# Shaping a minibinder against a DUF3783 protein

The surface this binder covers is made of helices, a short stretch of strand and neighbouring loops, with nonpolar side chains lying among charged ones. It belongs to a DUF3783 domain-containing protein from Lachnospiraceae.

Target sequence: MIKTNGEQVLLYGMKDLEKERRLKGILIRMGVRIKNVSFTQCGEKVGYLAGIKGFEPNVSMEEKEPVQEEMMILKGFSNMRLDLLLKEMKKNNARVDLKAIITENNQHWNLWELSEELRKEHEAMKQS

The binder is a helical miniprotein of 63 residues.

Starting sequence: METPRERRRRRLFPIFKHMIRRHGLTEGQGQLYVLIYNRDDENREEILEVFRAALAQVEREEA

Co-folded model of the target and the binder:
């Protein structure tokens, strides 16, 4: 079996240049592909942005403000590789609060929908 | 008097059901793992137990 799936991270809205450099350094050292997502792509589905088969670009006439928070979307990681990445991010002070793996359901969401859900999840976990 | 374990379950159970419904039965656990990893949380195993209970309940409700 030829394995063609690669680990990929979609980065959106990173504002702290030094943190971004540290994060990208981790990803490069791990051999993870990096895709930068533009503020103009908030209307695109996660699956499209990640290059998943069967997704088409969204013909958007959206007038909504871009998502203001930084986000990180993780594709193709095993549990062991995910654990390594998250540990390296913590060790290198490269925290990104809104993070998601790609799932069967959320691949159909655009970034506005994804960010809203991740924000709720992040806030809920702070209370425990 | 409610124990810390009971409080954790009461607070987290409905949140986890919502996450499972939003992300799906199979992949909700992976997303939870991403979320809790940013926490310095000595109660991680108990949190996972609450999640598994929520998953089982959603599975029954979706059957």
């Amino acid at each position: 079996m030829i394995k063609t799936n690669g680990e990929q991270v979609l980065l959106y809205g990173m504002k702290d240049l030094e943190k971004e450099r540290r994060l990208k350094g981790i990803l490069i050292r791990m051999g993870v592909r990096i895709k930068n997502v533009s503020f103009t792509q908030c209307g695109e589905k996660v699956g499209y942005l990640a290059g998943i088969k069967g997704f088409e670009p969204n013909v958007s006439m959206e007038e909504k403000e871009p998502v203001q928070e930084e986000m990180m979307i993780l594709k193709g990681f095993s549990n062991m590789r995910l654990d390594l990445l998250l540990k390296e991010m913590k060790k290198n002070n490269a925290r990104v609060d809104l993070k998601a793996i790609i799932t069967e359901n959320n691949q159909h969401w655009n970034l506005w929908e994804l960010s809203e859900e991740l924000r709720k999840e992040h806030e809920a976990m702070k209370q425990s | 008097m409610e124990t810390p374990r009971e409080r954790r379950r009461r607070r987290l159970f409905p949140i986890f059901k919502h996450m499972i419904r939003r992300h799906g039965l199979t992949e909700g656990q992976g997303q939870l793992y991403v979320l809790i990893y940013n926490r310095d949380d000595e109660n991680r195993e108990e949190i996972l137990e609450v999640f598994r209970a929520a998953l089982a309940q959603v599975e029954r409700e979706e059957a």

Nothing here is measured: both the structures and the effects on binding are computed predictions. Each variant is compared with the parent sequence, the best design up to that point. Swaps are always in the binder, and target residues are marked as such.

## The first helix and the loop after the second

What does R11S do in the first helix?

Result: Predicted binding is essentially unchanged. Neither the start nor this variant can be placed reliably on the target, so there are no contacts to interpret.

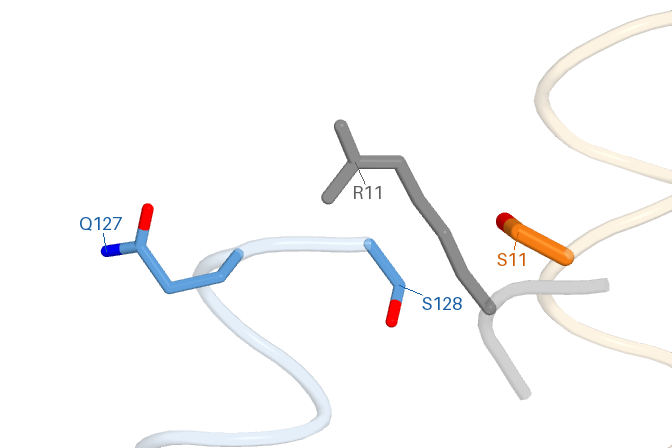
R11S with target Q127 and S128, showing the old side chain in gray, the new one in orange and target residues in blue. In every panel, a dashed line is a polar contact in that particular model; the text counts only contacts that most of the models share.

How does R11P/E27K/R39L fare?

Result: It ranks lower, again without a reliable placement. Proline may disturb the first helix, but the charge reversal in the second helix and the loss of a loop arginine could also contribute.

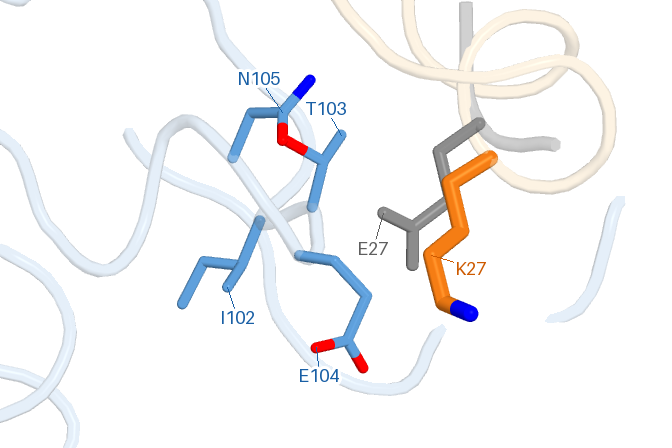
E27K with target I102, T103, E104 and N105.

What about R11K/H23Y/N38D?

Result: The ranking hardly moves. Two swaps in the first helix and a new negative charge in the loop leave the binder's position uncertain.

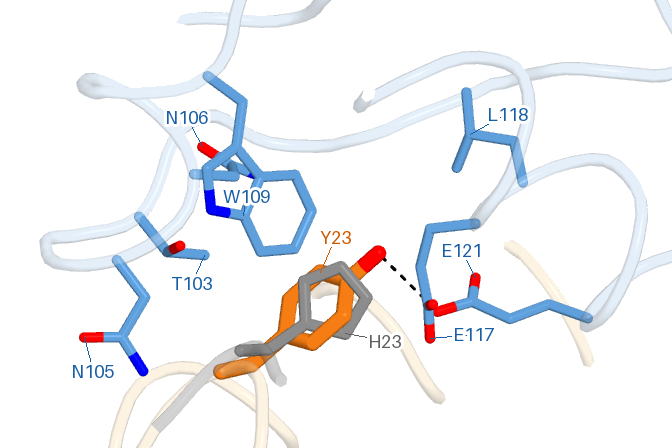
H23Y with target T103, N106, W109 and E121.

And N38D alone?

Result: Predicted binding is far stronger, and this becomes the parent sequence. The binder now has a defined position, with D38 forming salt bridges to target R95 and K99 and a backbone hydrogen bond to target K90. Aspartate resembles asparagine in shape, so its charge probably anchors the loop on this basic patch. R11K, H23Y or both apparently masked that benefit.

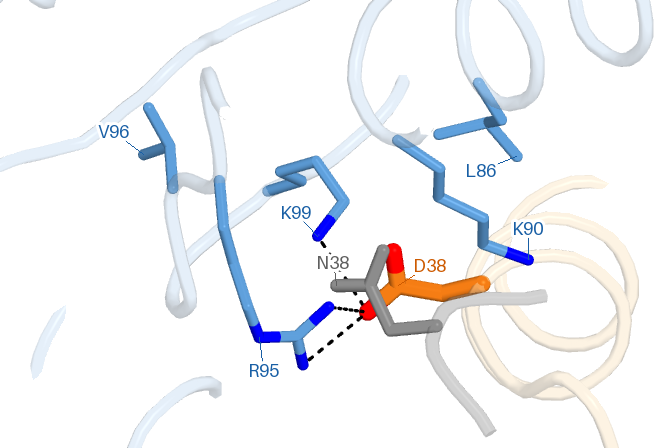
N38D with target L86, K90, R95 and K99.

## The helical face and its edges

What happens with M19L/Q31M/L35P?

Result: The variant ranks lower, and the binder shifts. L19 still rests against target E121. Q31 had hydrogen-bonded to target E121 and the backbone of target K99 and I101, whereas M31 lies against target N79. P35 gives up leucine's contacts with target E121 and M125. Lost hydrogen bonds and a proline within a helix are both plausible causes.

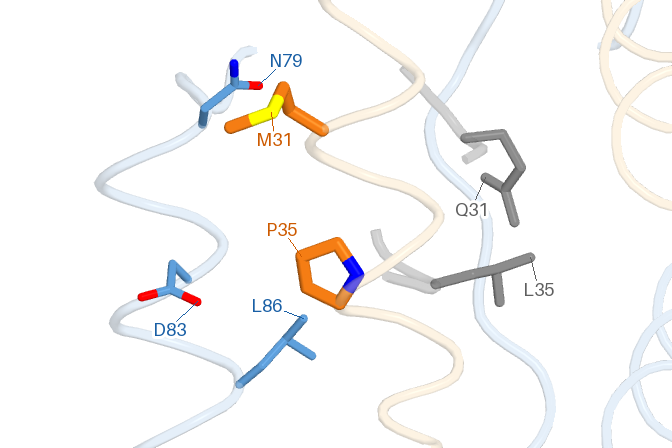
Q31M and L35P with target N79, D83 and L86, the old binder overlaid on the new pose.

What follows from reversing a loop charge with R39E?

Result: The swap is predicted to be very damaging. Arginine lay against target M125, hydrogen-bonding to its backbone and to target S128; glutamate only grazes that methionine. A negative charge may be unwelcome near the target's C-terminus.

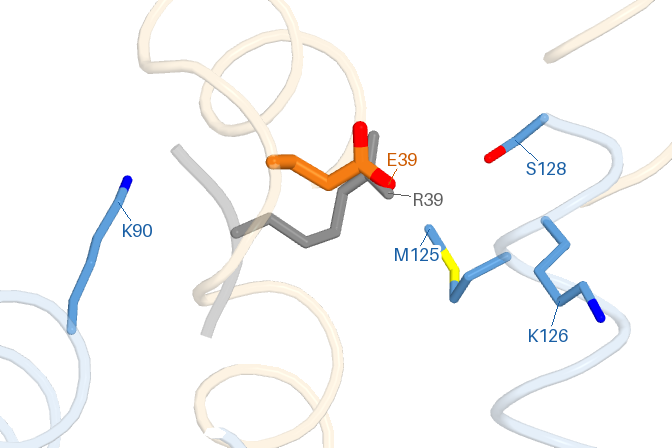
R39E with target K90, M125, K126 and S128.

How does the first helix take M19H?

Result: Predicted binding is far weaker. Methionine rested against target E121, and with histidine the binder can no longer be placed reliably. A rigid, polar ring probably fits poorly where a flexible, nonpolar chain sat.

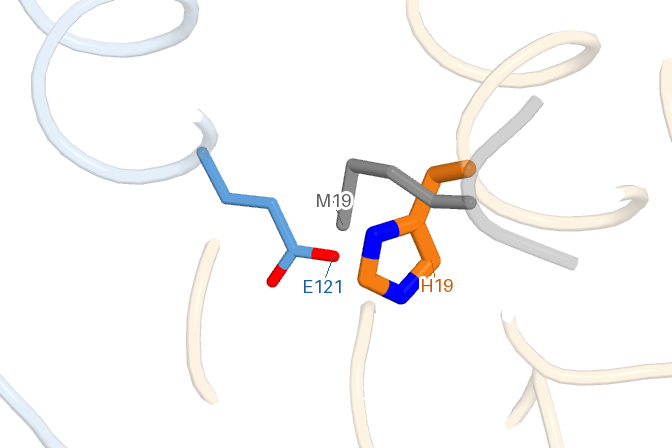
M19H with target E121.

Where does I15L/G30V/Y37Q rank?

Result: Far lower, although the local contacts do not explain why. L15 still meets target A124, V30 gains contact with target I101, and Q37 keeps the backbone hydrogen bond to target K90. Elsewhere, binder R11 lets go of target A124 and Q127.

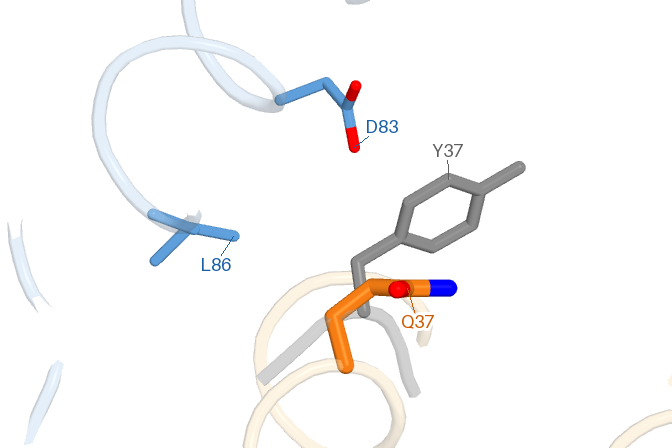
Y37Q with target D83 and L86.

What is the effect of Y33Q/V34S/D40Q?

Result: Binding is predicted to be much weaker. Position 33 had little contact to lose, but S34 trades valine's contacts with target L82 and K99 for target L86, and Q40 loses the salt bridge to target K90. Reduced nonpolar burial and lost charge pairing may both matter.

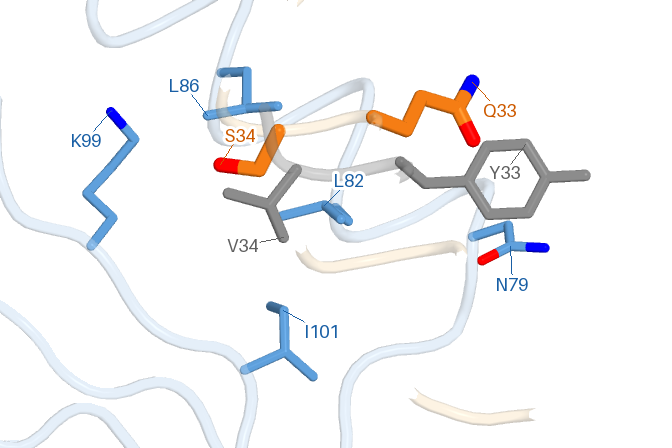
V34S and Y33Q with target N79, L82, L86 and K99.

Suppose aromatic rings come in, as I15F/R22F/D40W?

Result: The design ranks lower and sits differently. F15 reaches beyond target A124 to E121 and M125. F22 stays against target W109 but cannot keep arginine's salt bridge to target E117, and W40 loses the one to target K90. The added surface seems not to repay those losses.

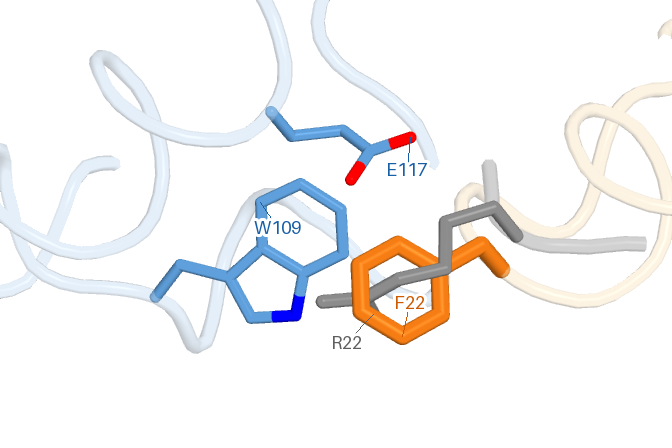
R22F with target W109 and E117.

## Along the second helix

What does T26H do at the start of this helix?

Result: Predicted binding weakens. The backbone hydrogen bond from position 26 to target E104 disappears, as do those from binder L25 to target E104 and binder H23 to target N105. The side chain may influence how the turn between the helices sits.

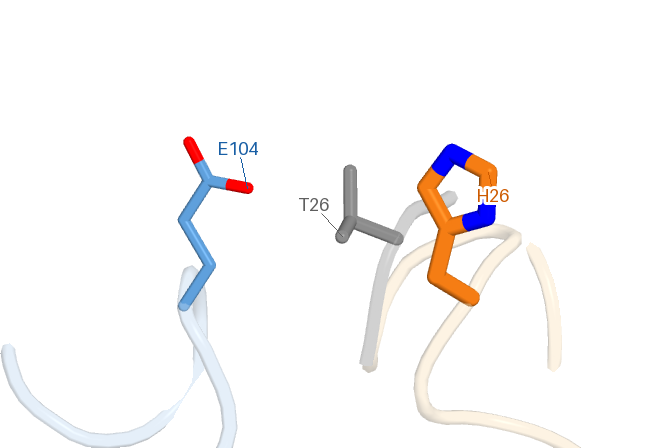
T26H with target E104.

How does R11K/H23Y/V34L compare with the parent sequence?

Result: It ranks far lower. K11 loses arginine's contacts with the target's C-terminal end. Y23 still hydrogen-bonds to target T103 and E121, but no longer to target N105 and N106. Position 34 moves from target L82 and K99 to target L86, K99 and A100. This variant alone cannot apportion the blame.

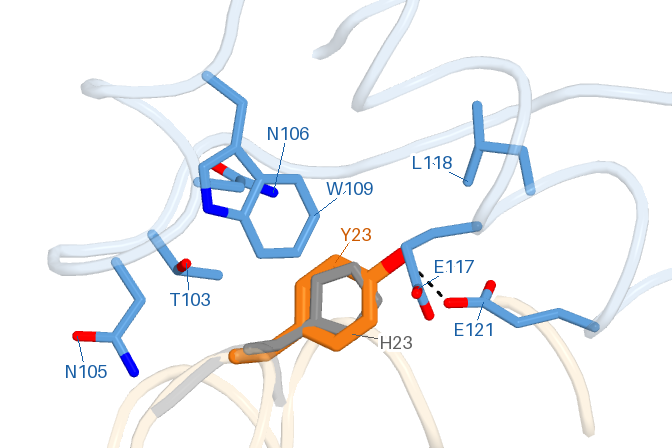
H23Y with target N105, N106, W109 and E121.

What difference does one methyl group make, in G28A?

Result: It is predicted to be damaging. Glycine only brushed target T103 and E104, and alanine makes no lasting contact, while binder R21 and H23 lose their hydrogen bonds to target N105. Glycine's small size or backbone freedom may help this region settle.

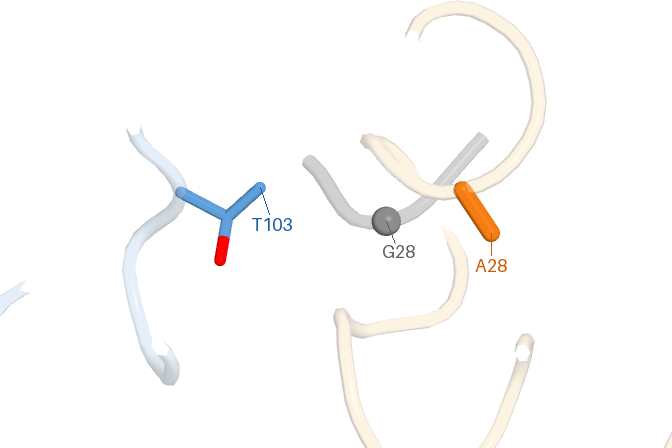
G28A with target T103.

What comes of T26Y/Y37F/R39F?

Result: The set is predicted to be tolerated, and the parent sequence stays. All three positions lose their hydrogen bonds, but F37 lies against target L86, K87 and K90, and F39 against target H122, M125 and K126. New packing may offset the polar losses.

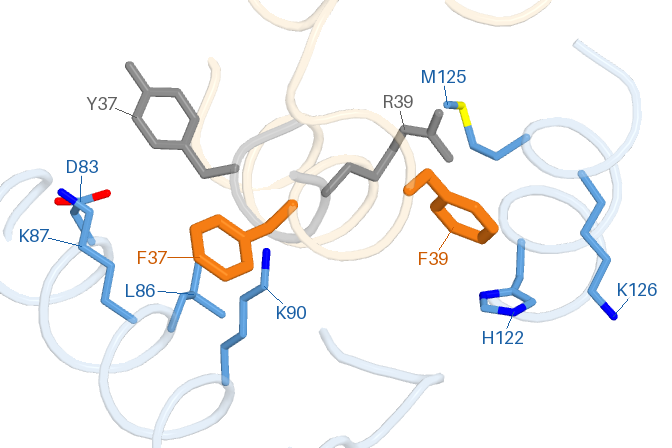
R39F and Y37F with target L86, K87, K90, H122, M125 and K126.

And V34L by itself?

Result: Predicted binding is stronger, and the swap is carried forward. Leucine keeps valine's contacts with target L82 and K99 and adds target L86 and A100, probably filling this largely nonpolar site better. The earlier loss with R11K/H23Y/V34L therefore points to the other two swaps.

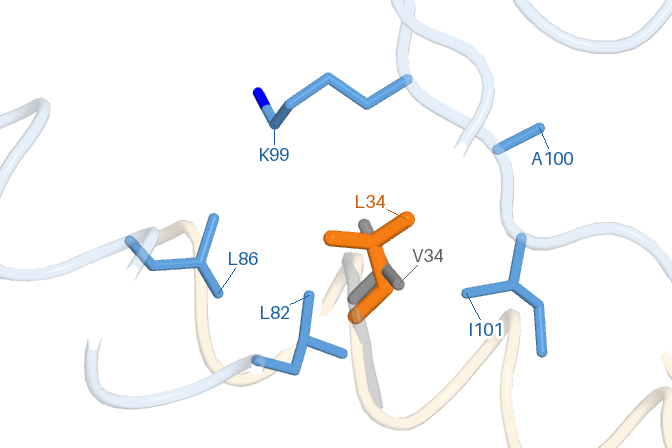
V34L with target L82, L86, K99 and A100.

## The target's strand and the residues just beyond it

How does the new parent sequence respond to H23K/L25Y/L35H?

Result: The combination is predicted to be highly damaging. K23 forms a salt bridge with target E121 but loses the hydrogen bonds to target N105 and N106. Y25 exchanges a backbone bond to target E104 for contact with target T103, and H35 leaves target E121 and M125. A new charge pair seemingly cannot make up for the lost fit.

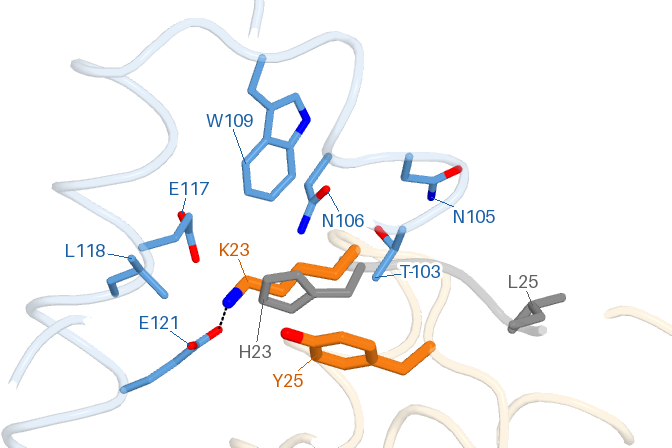
H23K and L25Y with target T103, N106, W109 and E121.

What about L12A/E27I/G30S?

Result: It ranks much lower, and the binder shifts. None of the new residues holds a steady contact, whereas L12 met target S128, E27 engaged target T103 and E104, and G30 skimmed target I101. Their contributions cannot be separated.

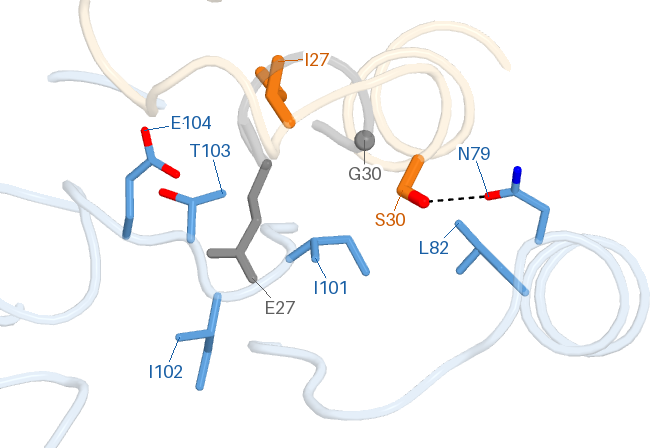
E27I and G30S with target I101, T103 and E104.

Where does I15V/E27G/G30F land?

Result: It is predicted to be advantageous and becomes the parent sequence. V15 keeps the contact with target A124. G27 gives up hydrogen bonds to target E104 but also removes a negative charge beside it, while F30 settles against target I101. Less repulsion and better packing are both plausible, though no swap is isolated.

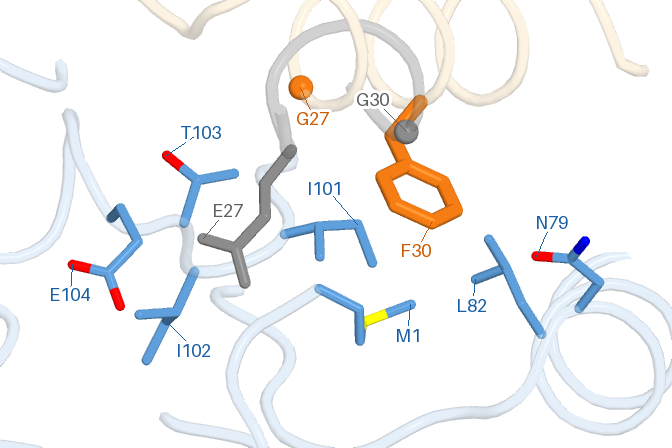
E27G and G30F with target L82, I101, T103 and E104.

What happens with H23Q/F30G/R39L?

Result: Predicted binding is about level, so the parent sequence stays. Q23 hydrogen-bonds to target T103 instead of N106 and E121, and remains against target W109. G30 nearly loses touch with target I101, and L39 drops the hydrogen bonds to target M125 and S128. The contacts do not clearly explain this tolerance, but F30 appears dispensable in this company.

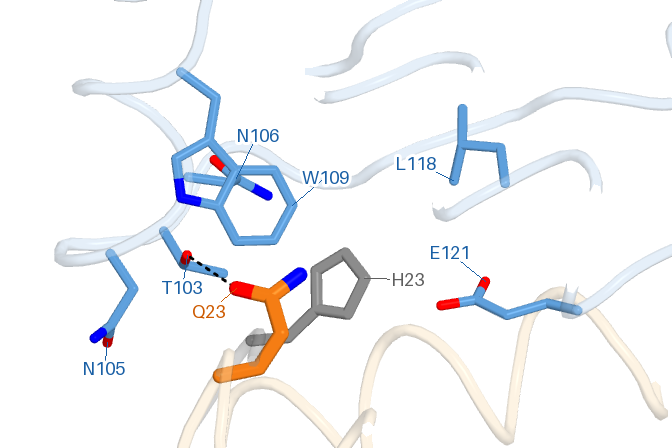
H23Q with target T103, N106, W109 and E121.

## The whole interface

The best design overall is I15V/E27G/G30F/V34L/N38D, which ranks far above the start and has a confidently predicted interface.

Final sequence: METPRERRRRRLFPVFKHMIRRHGLTGGQFQLYLLIYDRDDENREEILEVFRAALAQVEREEA

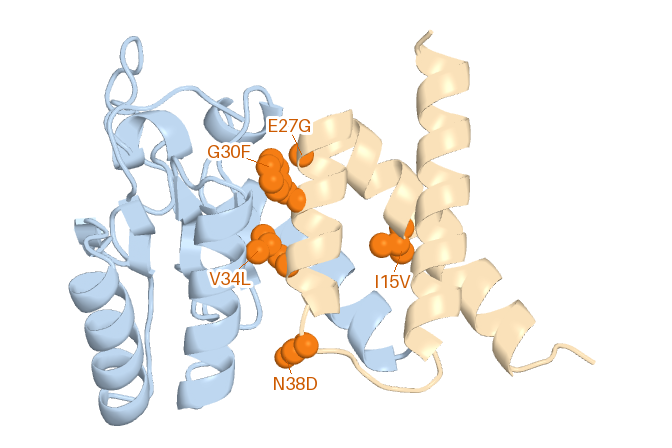
The final complex, with the target in pale blue, the binder in pale orange and side chains that differ from the start as orange spheres.

So what does this target want? The predictions most clearly favor aspartate at binder position 38, facing target K90 and R95, and leucine at 34, against target L82, L86, K99 and A100. Each is supported by a single swap.

Around them, the modelled interface uses nonpolar side chains at 19 and 35, along the target helix bearing E121 and M125. Polar residues supply specific pairings: binder Q31 with the target strand's backbone, R22 with target E117, and H23 with target N106 and E121. Apart from position 19, their support comes from combined swaps, as does the case for glycine at 27 and phenylalanine at 30.

The predictions disfavor histidine at 19 or 26, alanine at 28, and glutamate at 39, although nonpolar residues at 39 are tolerated in some combinations. Variants that put proline in a helix, or a polar residue at 34 or 35, also rank lower, always alongside other swaps.